# Designing a minibinder against the Blumeria effector CSEP0275

An exposed β-strand poses a problem of specificity: its backbone can hydrogen-bond to almost any other strand, so recognition has to come from the surrounding side chains. On CSEP0275, a putative effector protein from Blumeria, a 64-residue minibinder faced such a strand amid aromatic rings, charged groups and glycine-containing loops. Structures and binding changes alike were predicted by computer, with nothing measured at the bench.

Target sequence: MLSRTKFVALASAFSSLFVVASAWPINEGATCQQDAWDGDALISIRDQNCGWRGNDYTLWNPDNLPYSRSASGSQSNEFYIRLPRSRPLESFYAGEMSNNYAVFDRNCNFAKVVYLDYSLAISGTGVDQSVVEDCERGYNPARF

Starting binder: MYRFDDGYYFEAYKDKDGGYVIFMYREDEEKPLVIIFIYKDDLSEEELEEVYLELYELFVERRR

Computed backbone of the complex, before any changes:
């Protein structure tokens, strides 16, 4: 017990007590296949959509809010906010929506930006999570 | 489906692996504006309607 616990504690010392998590800082922005957003754009999206968490304990418990499917045992909620196109010039119009979503937990902590084609995610038998693809951390618009 | 009179509407689907996926649409957009994953099973219709109302307040009314 102690040797396995000491090994796990040593290997996970950065995850259990003083964790320097490998997080995706929102201020670094994101780069997807056809769009990129700098940190200010993502922060604006977060600030416009924060406050998701319910506080009415008499109607429903905040802990009954949506949970992340990808985290076994996790109690954190996730919500996906669709991002507007990142201002490509010729083929898009102002305000056109992209196929990318910024992902937040119920405390408005930014997790990532993803590509999601919801039409493939909703087949006749349910939702197929295998079509969610993570975008790249960092703002690199020159790739387009 | 649960529709508000200003063109916003919600759909919920049970995931085959448990839980629900809730989509918020605006009628002039083909793809959802907000997607929320719920890991809780067996919500009643009334419970789902309460969720839709809170989401509408949060993402539509409070944003302006």
């Amino acid at each position: 017990m102690l040797s396995r616990t000491k090994f796990v504690a040593l290997a996970s010392a950065f995850s259990s007590l003083f964790v320097v998590a490998s997080a995706w800082p929102i201020n670094e922005g994101a780069t997807c296949q056809q769009d990129a957003w700098d940190g200010d754009a993502l922060i604006s999206i977060r600030d416009q959509n924060c406050g998701w968490r319910g506080n009415d304990y008499t109607l429903w418990n905040p802990d009954n809010l949506p949970y992340s499917r990808s985290a076994s045992g996790s109690q954190s909620n996730e919500f996906y906010i669709r991002l507007p196109r990142s201002r490509p010039l010729e083929s898009f119009y102002a305000g056109e929506m992209s196929n990318n979503y910024a992902v937040f937990d119920r405390n408005c902590n930014f997790a990532k930006v993803v590509y999601l084609d919801y039409s493939l995610a909703i087949s006749g038998t349910g939702v197929d999570q295998s079509v969610v693809e993570d975008c790249e951390r960092g703002y690199n618009p020159a790739r387009f | 489906m649960y529709r508000f009179d200003d063109g916003y509407y919600f759909e919920a689907y049970k995931d085959k692996d448990g839980g629900y996926v809730i989509f918020m649409y605006r009628e002039d957009e083909e793809k959802p504006l907000v997607i929320i994953f719920i890991y809780k099973d067996d919500l009643s219709e009334e419970e789902l309607e309460e969720v839709y109302l809170e989401l509408y307040e949060l993402f539509v009314e409070r944003r302006r």

The binder's fourth strand paired with the target, binder Leu33 and Ile35 making backbone hydrogen bonds to target Arg82 and Tyr80. Loops flanked this strand, and the binder's helix lay alongside. Each round applied its replacements together to the running best, so no outcome could be assigned to one replacement alone.

## The paired strand and its flanking loops

Round 1 made Tyr25→Leu/Ile35→Asp. Binder Tyr25, on the third strand, had rested against target Tyr118, and Ile35 against target Tyr80 and Tyr101. Predicted affinity was far lower, and the starting design was retained. The variant could not be placed reliably on the target. Burying a carboxylate among aromatic rings would probably cost much of its hydration with little in return.

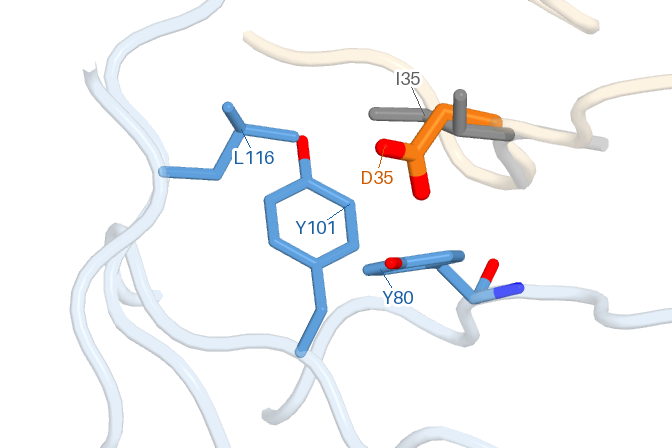
Ile35→Asp laid onto the earlier pose, with the old side chain in gray, the new in orange, and target Tyr80, Tyr101 and Leu116 in blue. Throughout, dashed lines are the polar contacts of just the one model drawn; the text follows the consensus of the predictions, so the two can differ.

In round 2 the replacements were Tyr13→Lys/Lys31→Asn. Tyr13, on the binder's second strand, had grazed target Ile122, while loop residue Lys31 had hydrogen-bonded to target Arg82 and Asn99. This was a better predicted binder and became the running best. Asn31 kept the backbone bond to target Arg82 and reached target Tyr118, Lys13 skimmed the target's Ile122–Gly126 loop, and binder Leu55 met target Trp60. A short amide may fit beside an arginine more comfortably than another positive charge.

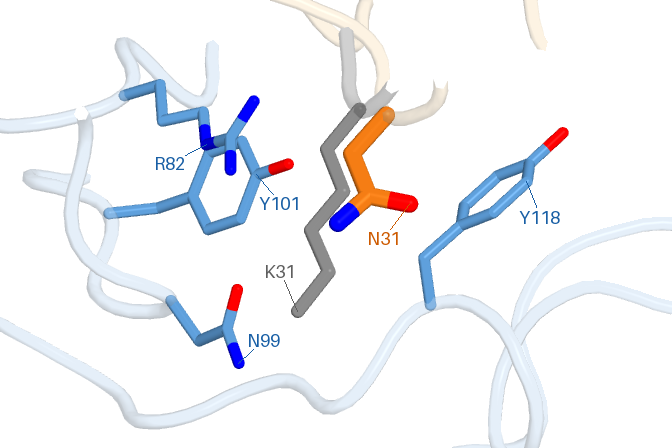
Lys31→Asn beside target Arg82, Asn99, Tyr101 and Tyr118.

Round 3 combined Pro32→Ile/Ile38→Val/Lys40→Glu. Just before the paired strand, binder Pro32 had touched target Tyr118 and bonded through its backbone to target Tyr101. At the other end, Ile38 and Lys40 had touched target Pro66. The variant was a far poorer predicted binder and was dropped. No dependable pose emerged, although losing the proline ring could plausibly have loosened the entry to the strand.

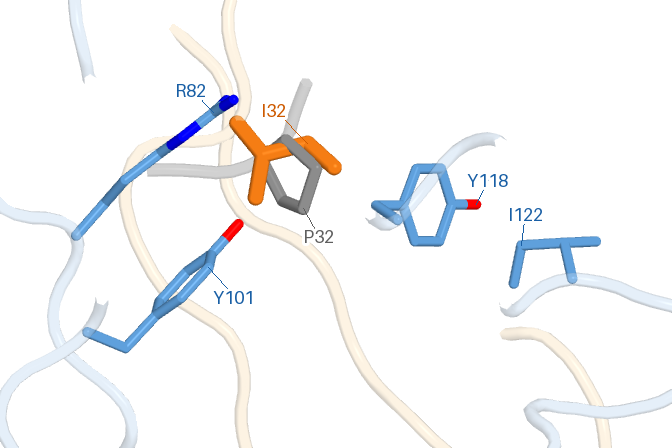
Pro32→Ile with target Arg82, Tyr101, Tyr118 and Ile122.

Ile35→Thr/Arg62→Thr followed in round 4. Binder Ile35 had nestled among target Tyr80, Tyr101 and Leu116, and Arg62, on the helix, had leaned on target Trp52. Predicted affinity was much lower, leaving the running best unchanged, and the binding geometry was uncertain. Threonine keeps isoleucine's β-branching but is smaller and more polar, so branching alone may not satisfy this pocket.

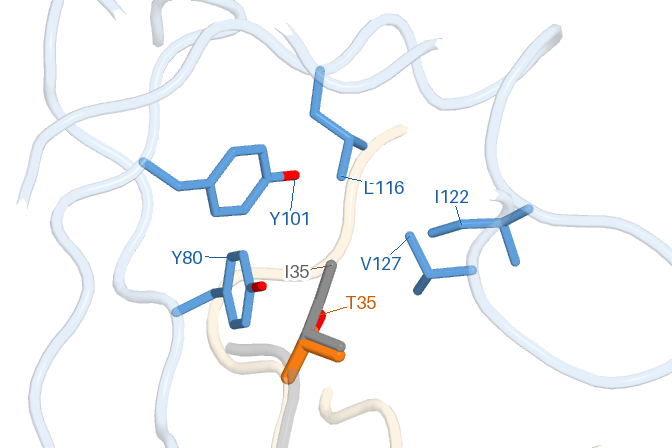
Ile35→Thr laid onto the earlier pose, near target Tyr80, Tyr101 and Leu116.

Round 5 altered both flanking loops with Asn31→Asp/Pro32→Asn/Tyr39→Thr. Asn31 had contacted target Arg82 and Tyr118, Pro32 target Tyr101 and Tyr118, and Tyr39 target Ser68 and Arg69. The result, a far poorer predicted binder, was discarded. Asp31 formed a salt bridge with target Arg82 and Thr39 a hydrogen bond with target Asn77, but Asn32 had no lasting partner. The binder shifted, and its Val34 displaced Leu33 as the strand partner of target Arg82. The new polar contacts apparently could not compensate for a slipped pairing.

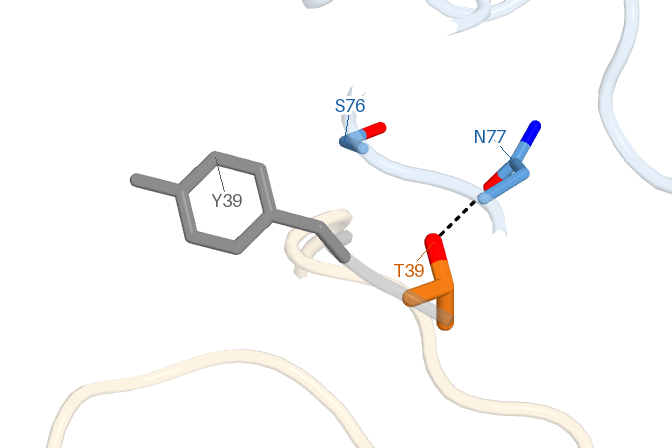
Tyr39→Thr near target Ser76 and Asn77, with the old binder laid onto the new pose.

Round 6 tried Ile36→Val/Tyr39→Pro/Arg63→Lys. On the paired strand, binder Ile36 had touched target Trp60 and Phe79. Tyr39 had lain against target Ser68 and Arg69, and helix residue Arg63 had hydrogen-bonded to target Asn49. Predicted affinity was higher, and all three were carried forward. Val36 still touched target Phe79 and Lys63 kept the hydrogen bond, while Pro39 made a backbone bond to target Ala71 and met target Asn77. Binder Ile38 and Lys40 reached target Pro62, with Lys40 also forming a salt bridge to target Asp63. Proline's restricted backbone may have shaped the loop for these contacts.

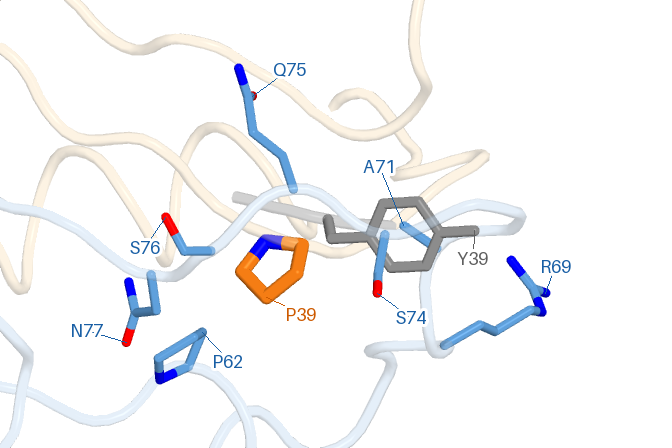
Tyr39→Pro among target Pro62, Arg69, Ala71 and Asn77.

## The sheet face and the rim of the site

Round 7 introduced Lys13→Tyr/Ile38→Asp. Binder Lys13 had hydrogen-bonded to the backbone of target Ser123 and touched target Gly124, while Ile38 had lain against target Trp60 and Pro62. This poorer predicted binder was set aside. In a shifted pose, Tyr13 kept only the glycine contact, Asp38 engaged nothing steadily, and binder Tyr25 left target Tyr118. Exchanging a nonpolar contact for a charge at position 38 was a likely cost.

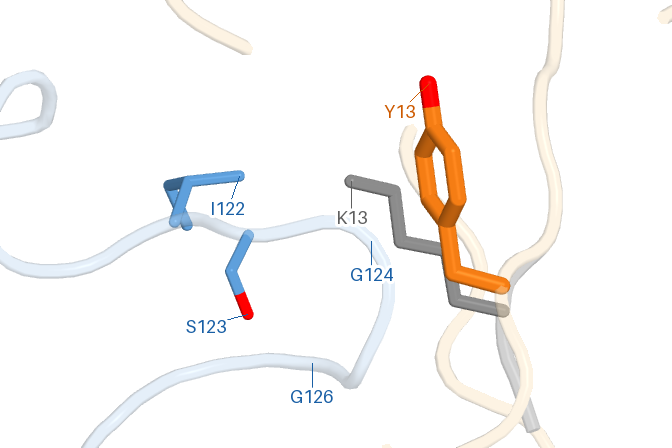
Lys13→Tyr beside target Ile122, Ser123, Gly124 and Gly126.

Asn31→Lys/Lys63→Arg restored two starting residues in round 8. Asn31 had contacted target Arg82, Asn99 and Tyr118, and Lys63 target Asn49. Predicted affinity came out lower, so neither was kept. Both positions retained their hydrogen bonds, but Lys31 missed target Tyr118, and binder Leu33 and Ile38 lost target Met97 and Pro62, respectively. Together with round 2, this suggested a preference for asparagine at position 31.

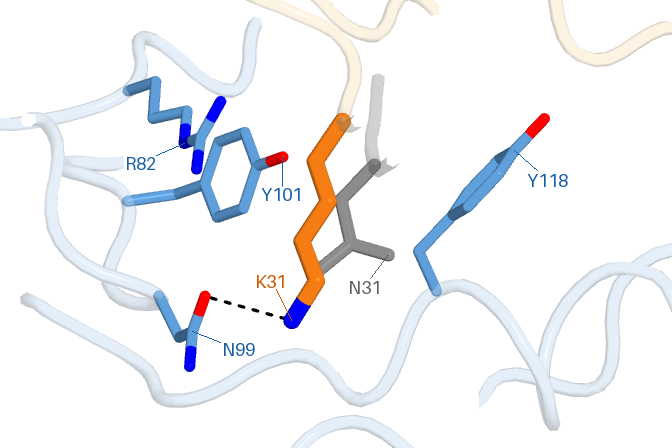
Asn31→Lys with target Arg82, Asn99, Tyr101 and Tyr118.

Round 9 paired Lys16→Thr/Ile35→Met. Binder loop residue Lys16 had brushed target Thr125, and Ile35 had sat against target Tyr80 and Tyr101. The variant was a much poorer predicted binder and was rejected. Yet Thr16 hydrogen-bonded to target Thr125, and Met35 kept the old contacts and added target Leu116. These local contacts did not explain the outcome. Losses farther away, at target Tyr118 and Pro62, hinted that flexible, unbranched methionine supported the strand less well.

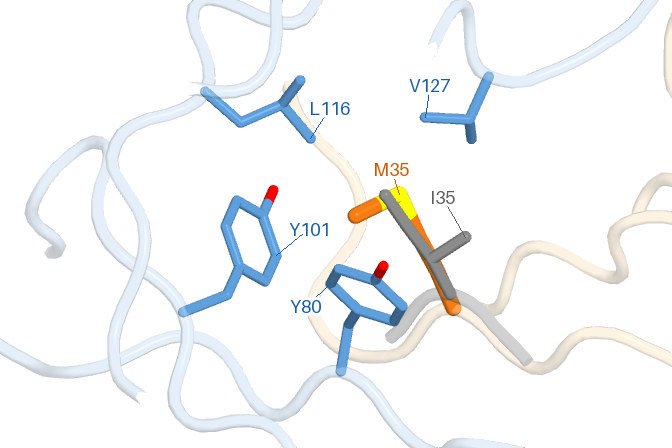
Ile35→Met among target Tyr80, Tyr101, Leu116 and Val127.

## The helix and the third strand

Round 10 made Glu11→Ala/Val51→Asn/Phe59→Trp. Glu11, on the binder's second strand, had no regular target partner. On the helix, Val51 had touched target Trp60, and Phe59 target Asn49, Phe79 and Ile81. Predicted affinity was far lower, and the running best stood. The pose moved, neither Ala11 nor Asn51 held a contact, and Trp59 missed target Phe79. A bulkier ring and a polar amide may both have disturbed the helix's nonpolar face.

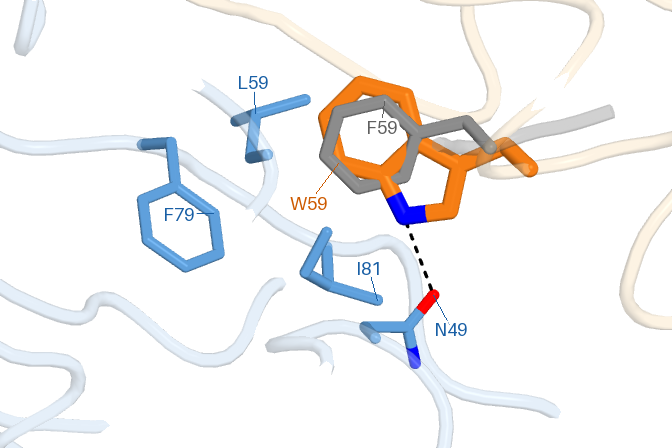
Phe59→Trp against target Asn49, Leu59, Phe79 and Ile81.

In round 11 came Tyr25→Phe/Glu61→Leu. Binder Tyr25 had both touched and hydrogen-bonded to target Tyr118, whereas helix residue Glu61 had made no persistent contact. The pair gave a better predicted binder, which became the running best. Phe25 kept the ring contact without the hydrogen bond, Leu61 stayed off the target, and binder Val21 and Ile35 gained target Gly126 and Leu116, respectively. Removing the hydroxyl perhaps let the sheet settle closer, though leucine could have acted through the helix.

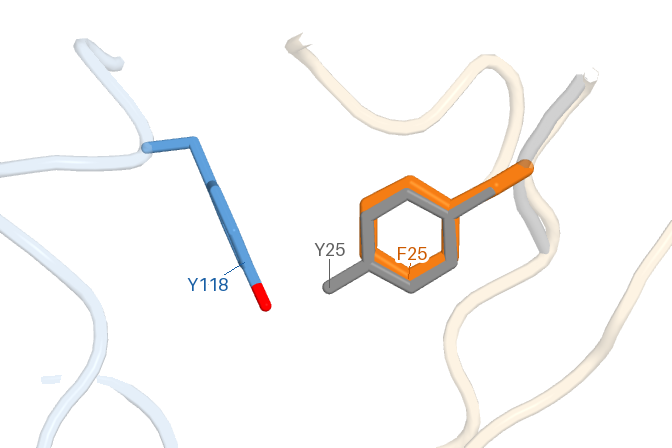
Tyr25→Phe beside target Tyr118.

Round 12 tested Gly18→Asn/Phe59→Asn. Gly18, on the binder's third strand, had lightly touched target Ala71 and Gln75, while Phe59 had sat among target Asn49, Leu59, Phe79 and Ile81. With much lower predicted affinity, the variant was dropped. The binder shifted, Asn18 made no stable contact, and Asn59 only grazed target Asn49. As tryptophan had also fared badly, this patch seemed to suit a nonpolar group of phenylalanine's size.

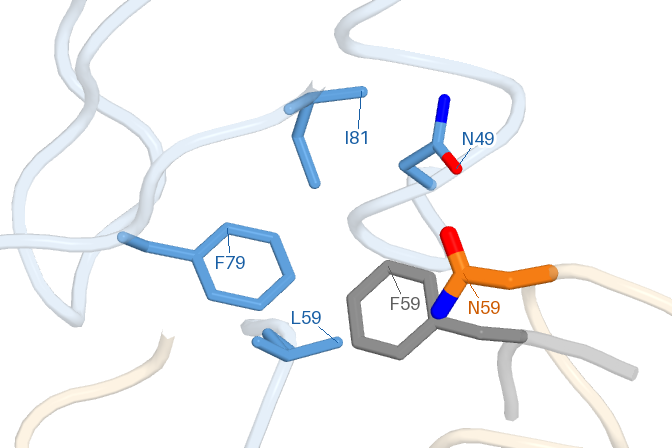
Phe59→Asn with target Asn49, Leu59, Phe79 and Ile81.

## The loops and strand ends around the core

Round 13 brought Asn31→Asp/Lys40→Glu. Asn31 had contacted target Arg82, Asn99 and Tyr118. Lys40 had touched target Pro62, Ser68 and Arg69 and paired with target Asp63. Predicted affinity was lower, and neither replacement was retained. Asp31 lost the bond to target Asn99 and lay near the like charge of target Asp117. Glu40 moved to target Pro66 and Tyr67, giving up the salt bridge, and binder Pro39 lost its bond to target Ala71. Nearby target aspartates probably made both positions awkward for acids.

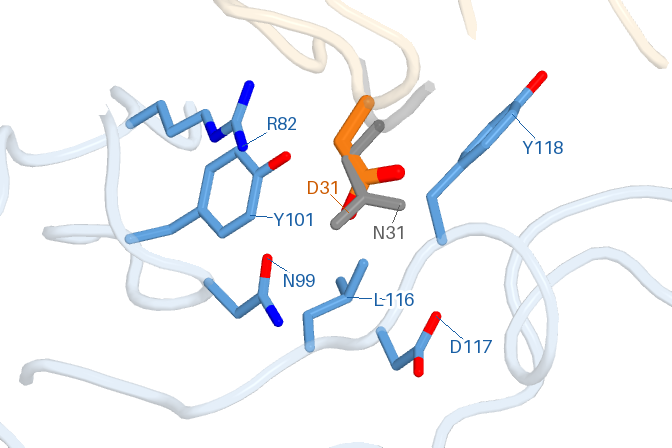
Asn31→Asp near target Arg82, Asn99, Asp117 and Tyr118.

Asp15→Val/Ile38→Phe made up round 14. Asp15, on the binder's second strand, had skimmed target Gln75 and Thr125–Val127, and Ile38 had touched target Trp60 and Pro62. The outcome was a poorer predicted binder, which was not kept. Val15 met target Thr125, and Phe38 reached target Leu59, Trp60 and Leu65, but binder Phe23 and Phe37 lost target Val127 and Tyr80, respectively. The larger ring may have won its contacts at the expense of the sheet.

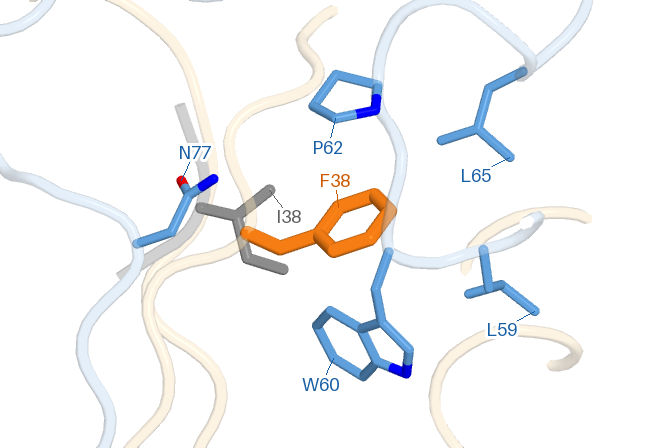
Ile38→Phe among target Leu59, Trp60, Pro62 and Leu65.

Round 15 applied Lys14→Ser/Pro32→Met. Lys14, on the binder's second strand, had brushed target Thr125 and Gly126, while Pro32 had engaged target Tyr101 and Tyr118. Predicted affinity proved far lower, so the running best remained. There was no trustworthy pose to inspect, but as in round 3, nonpolar character seemed no substitute for proline's ring.

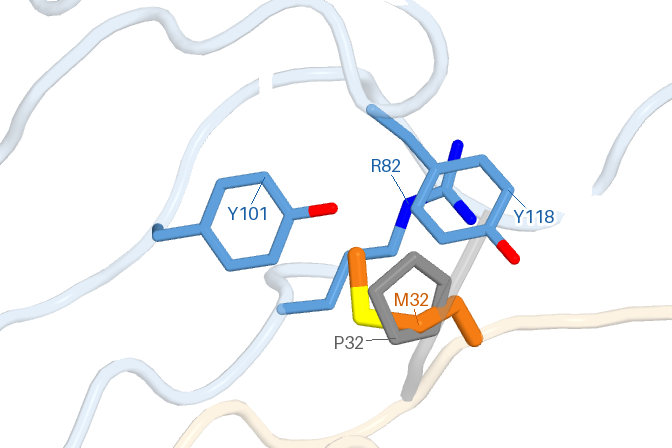
Pro32→Met beside target Arg82, Tyr101 and Tyr118.

Round 16 used Lys13→Glu/Pro32→Ala. Lys13 had rested on target Gly126, and Pro32 again on target Tyr118, with its backbone bonded to target Tyr101. This far poorer predicted binder was discarded. Glu13 only grazed target Thr125, and Ala32 kept the backbone bond but lost target Tyr118. Binder Phe23 and Phe37 also shed contacts. Proline likely supplied both packing and loop geometry, although the charge reversal may have contributed.

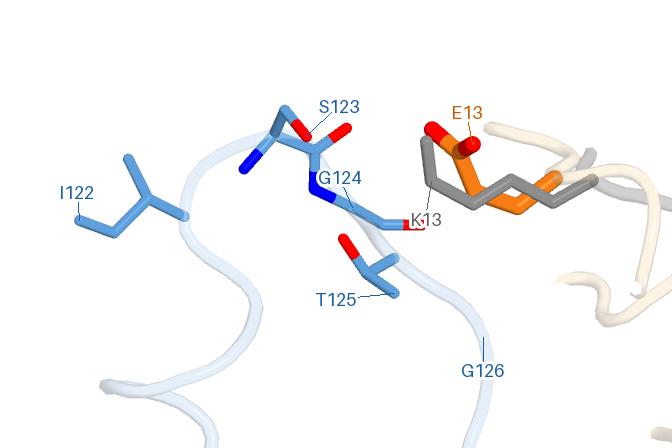
Lys13→Glu along the target loop from Ile122 to Gly126.

Round 17 combined Phe25→Tyr/Pro39→Phe/Asp41→Thr. Phe25 had touched target Tyr118, while binder loop residues Pro39 and Asp41 had made backbone bonds to target Ala71 and Arg69, respectively. Predicted affinity was much lower, and the variant was rejected. In a shifted pose, Tyr25 scarcely reached its partner, Phe39 lay against target Leu65 and Tyr67, and Thr41 had no consistent contact. The loss of both backbone bonds suggested that the loop's shape mattered more than added aromatic surface.

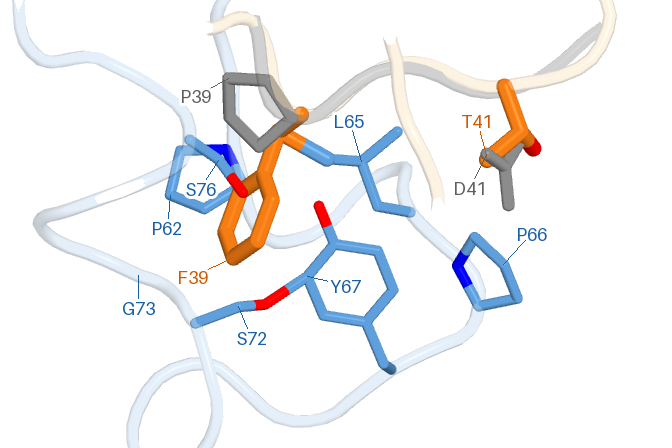
Pro39→Phe/Asp41→Thr near target Pro62, Leu65, Tyr67 and Ser76, with the old binder laid onto the new pose.

## The interface as a whole

The best design overall came from round 11 and was a far better predicted binder than the start. It carried Tyr13→Lys/Tyr25→Phe/Lys31→Asn/Ile36→Val/Tyr39→Pro/Glu61→Leu/Arg63→Lys.

Final binder: MYRFDDGYYFEAKKDKDGGYVIFMFREDEENPLVIVFIPKDDLSEEELEEVYLELYELFVLRKR

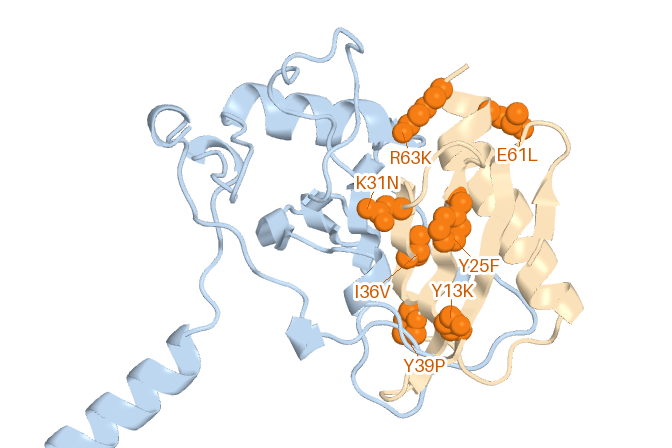
The final complex, with the target in pale blue, the binder in pale orange, and side chains that differ from the start as orange spheres.

The predictions favored a nonpolar strand whose Leu33, Ile35 and Phe37 paired with the backbone of target Arg82, Tyr80 and Glu78. Isoleucine appeared to suit binder position 35, against target Tyr80, Tyr101 and Leu116, and position 38, against target Trp60 and Pro62. On one side, binder Phe23 and Phe25 covered target Tyr118. On the other, the helix offered Phe59 to target Phe79 and Ile81, and aliphatic Val51, Leu55 and Leu58 to target Trp60.

Around this core, the favored binder had prolines at 32 and 39 flanking the strand, a neutral amide at 31, a lysine at 40 facing target Asp63, and another at 13 beside target Gly126. Because replacements always came in groups, each preference remained an inference. With that caution, the predictions argued against acids at binder positions 13, 31 and 40, polar residues or differently shaped nonpolar ones at 35, 38 and 59, and the loss of either proline.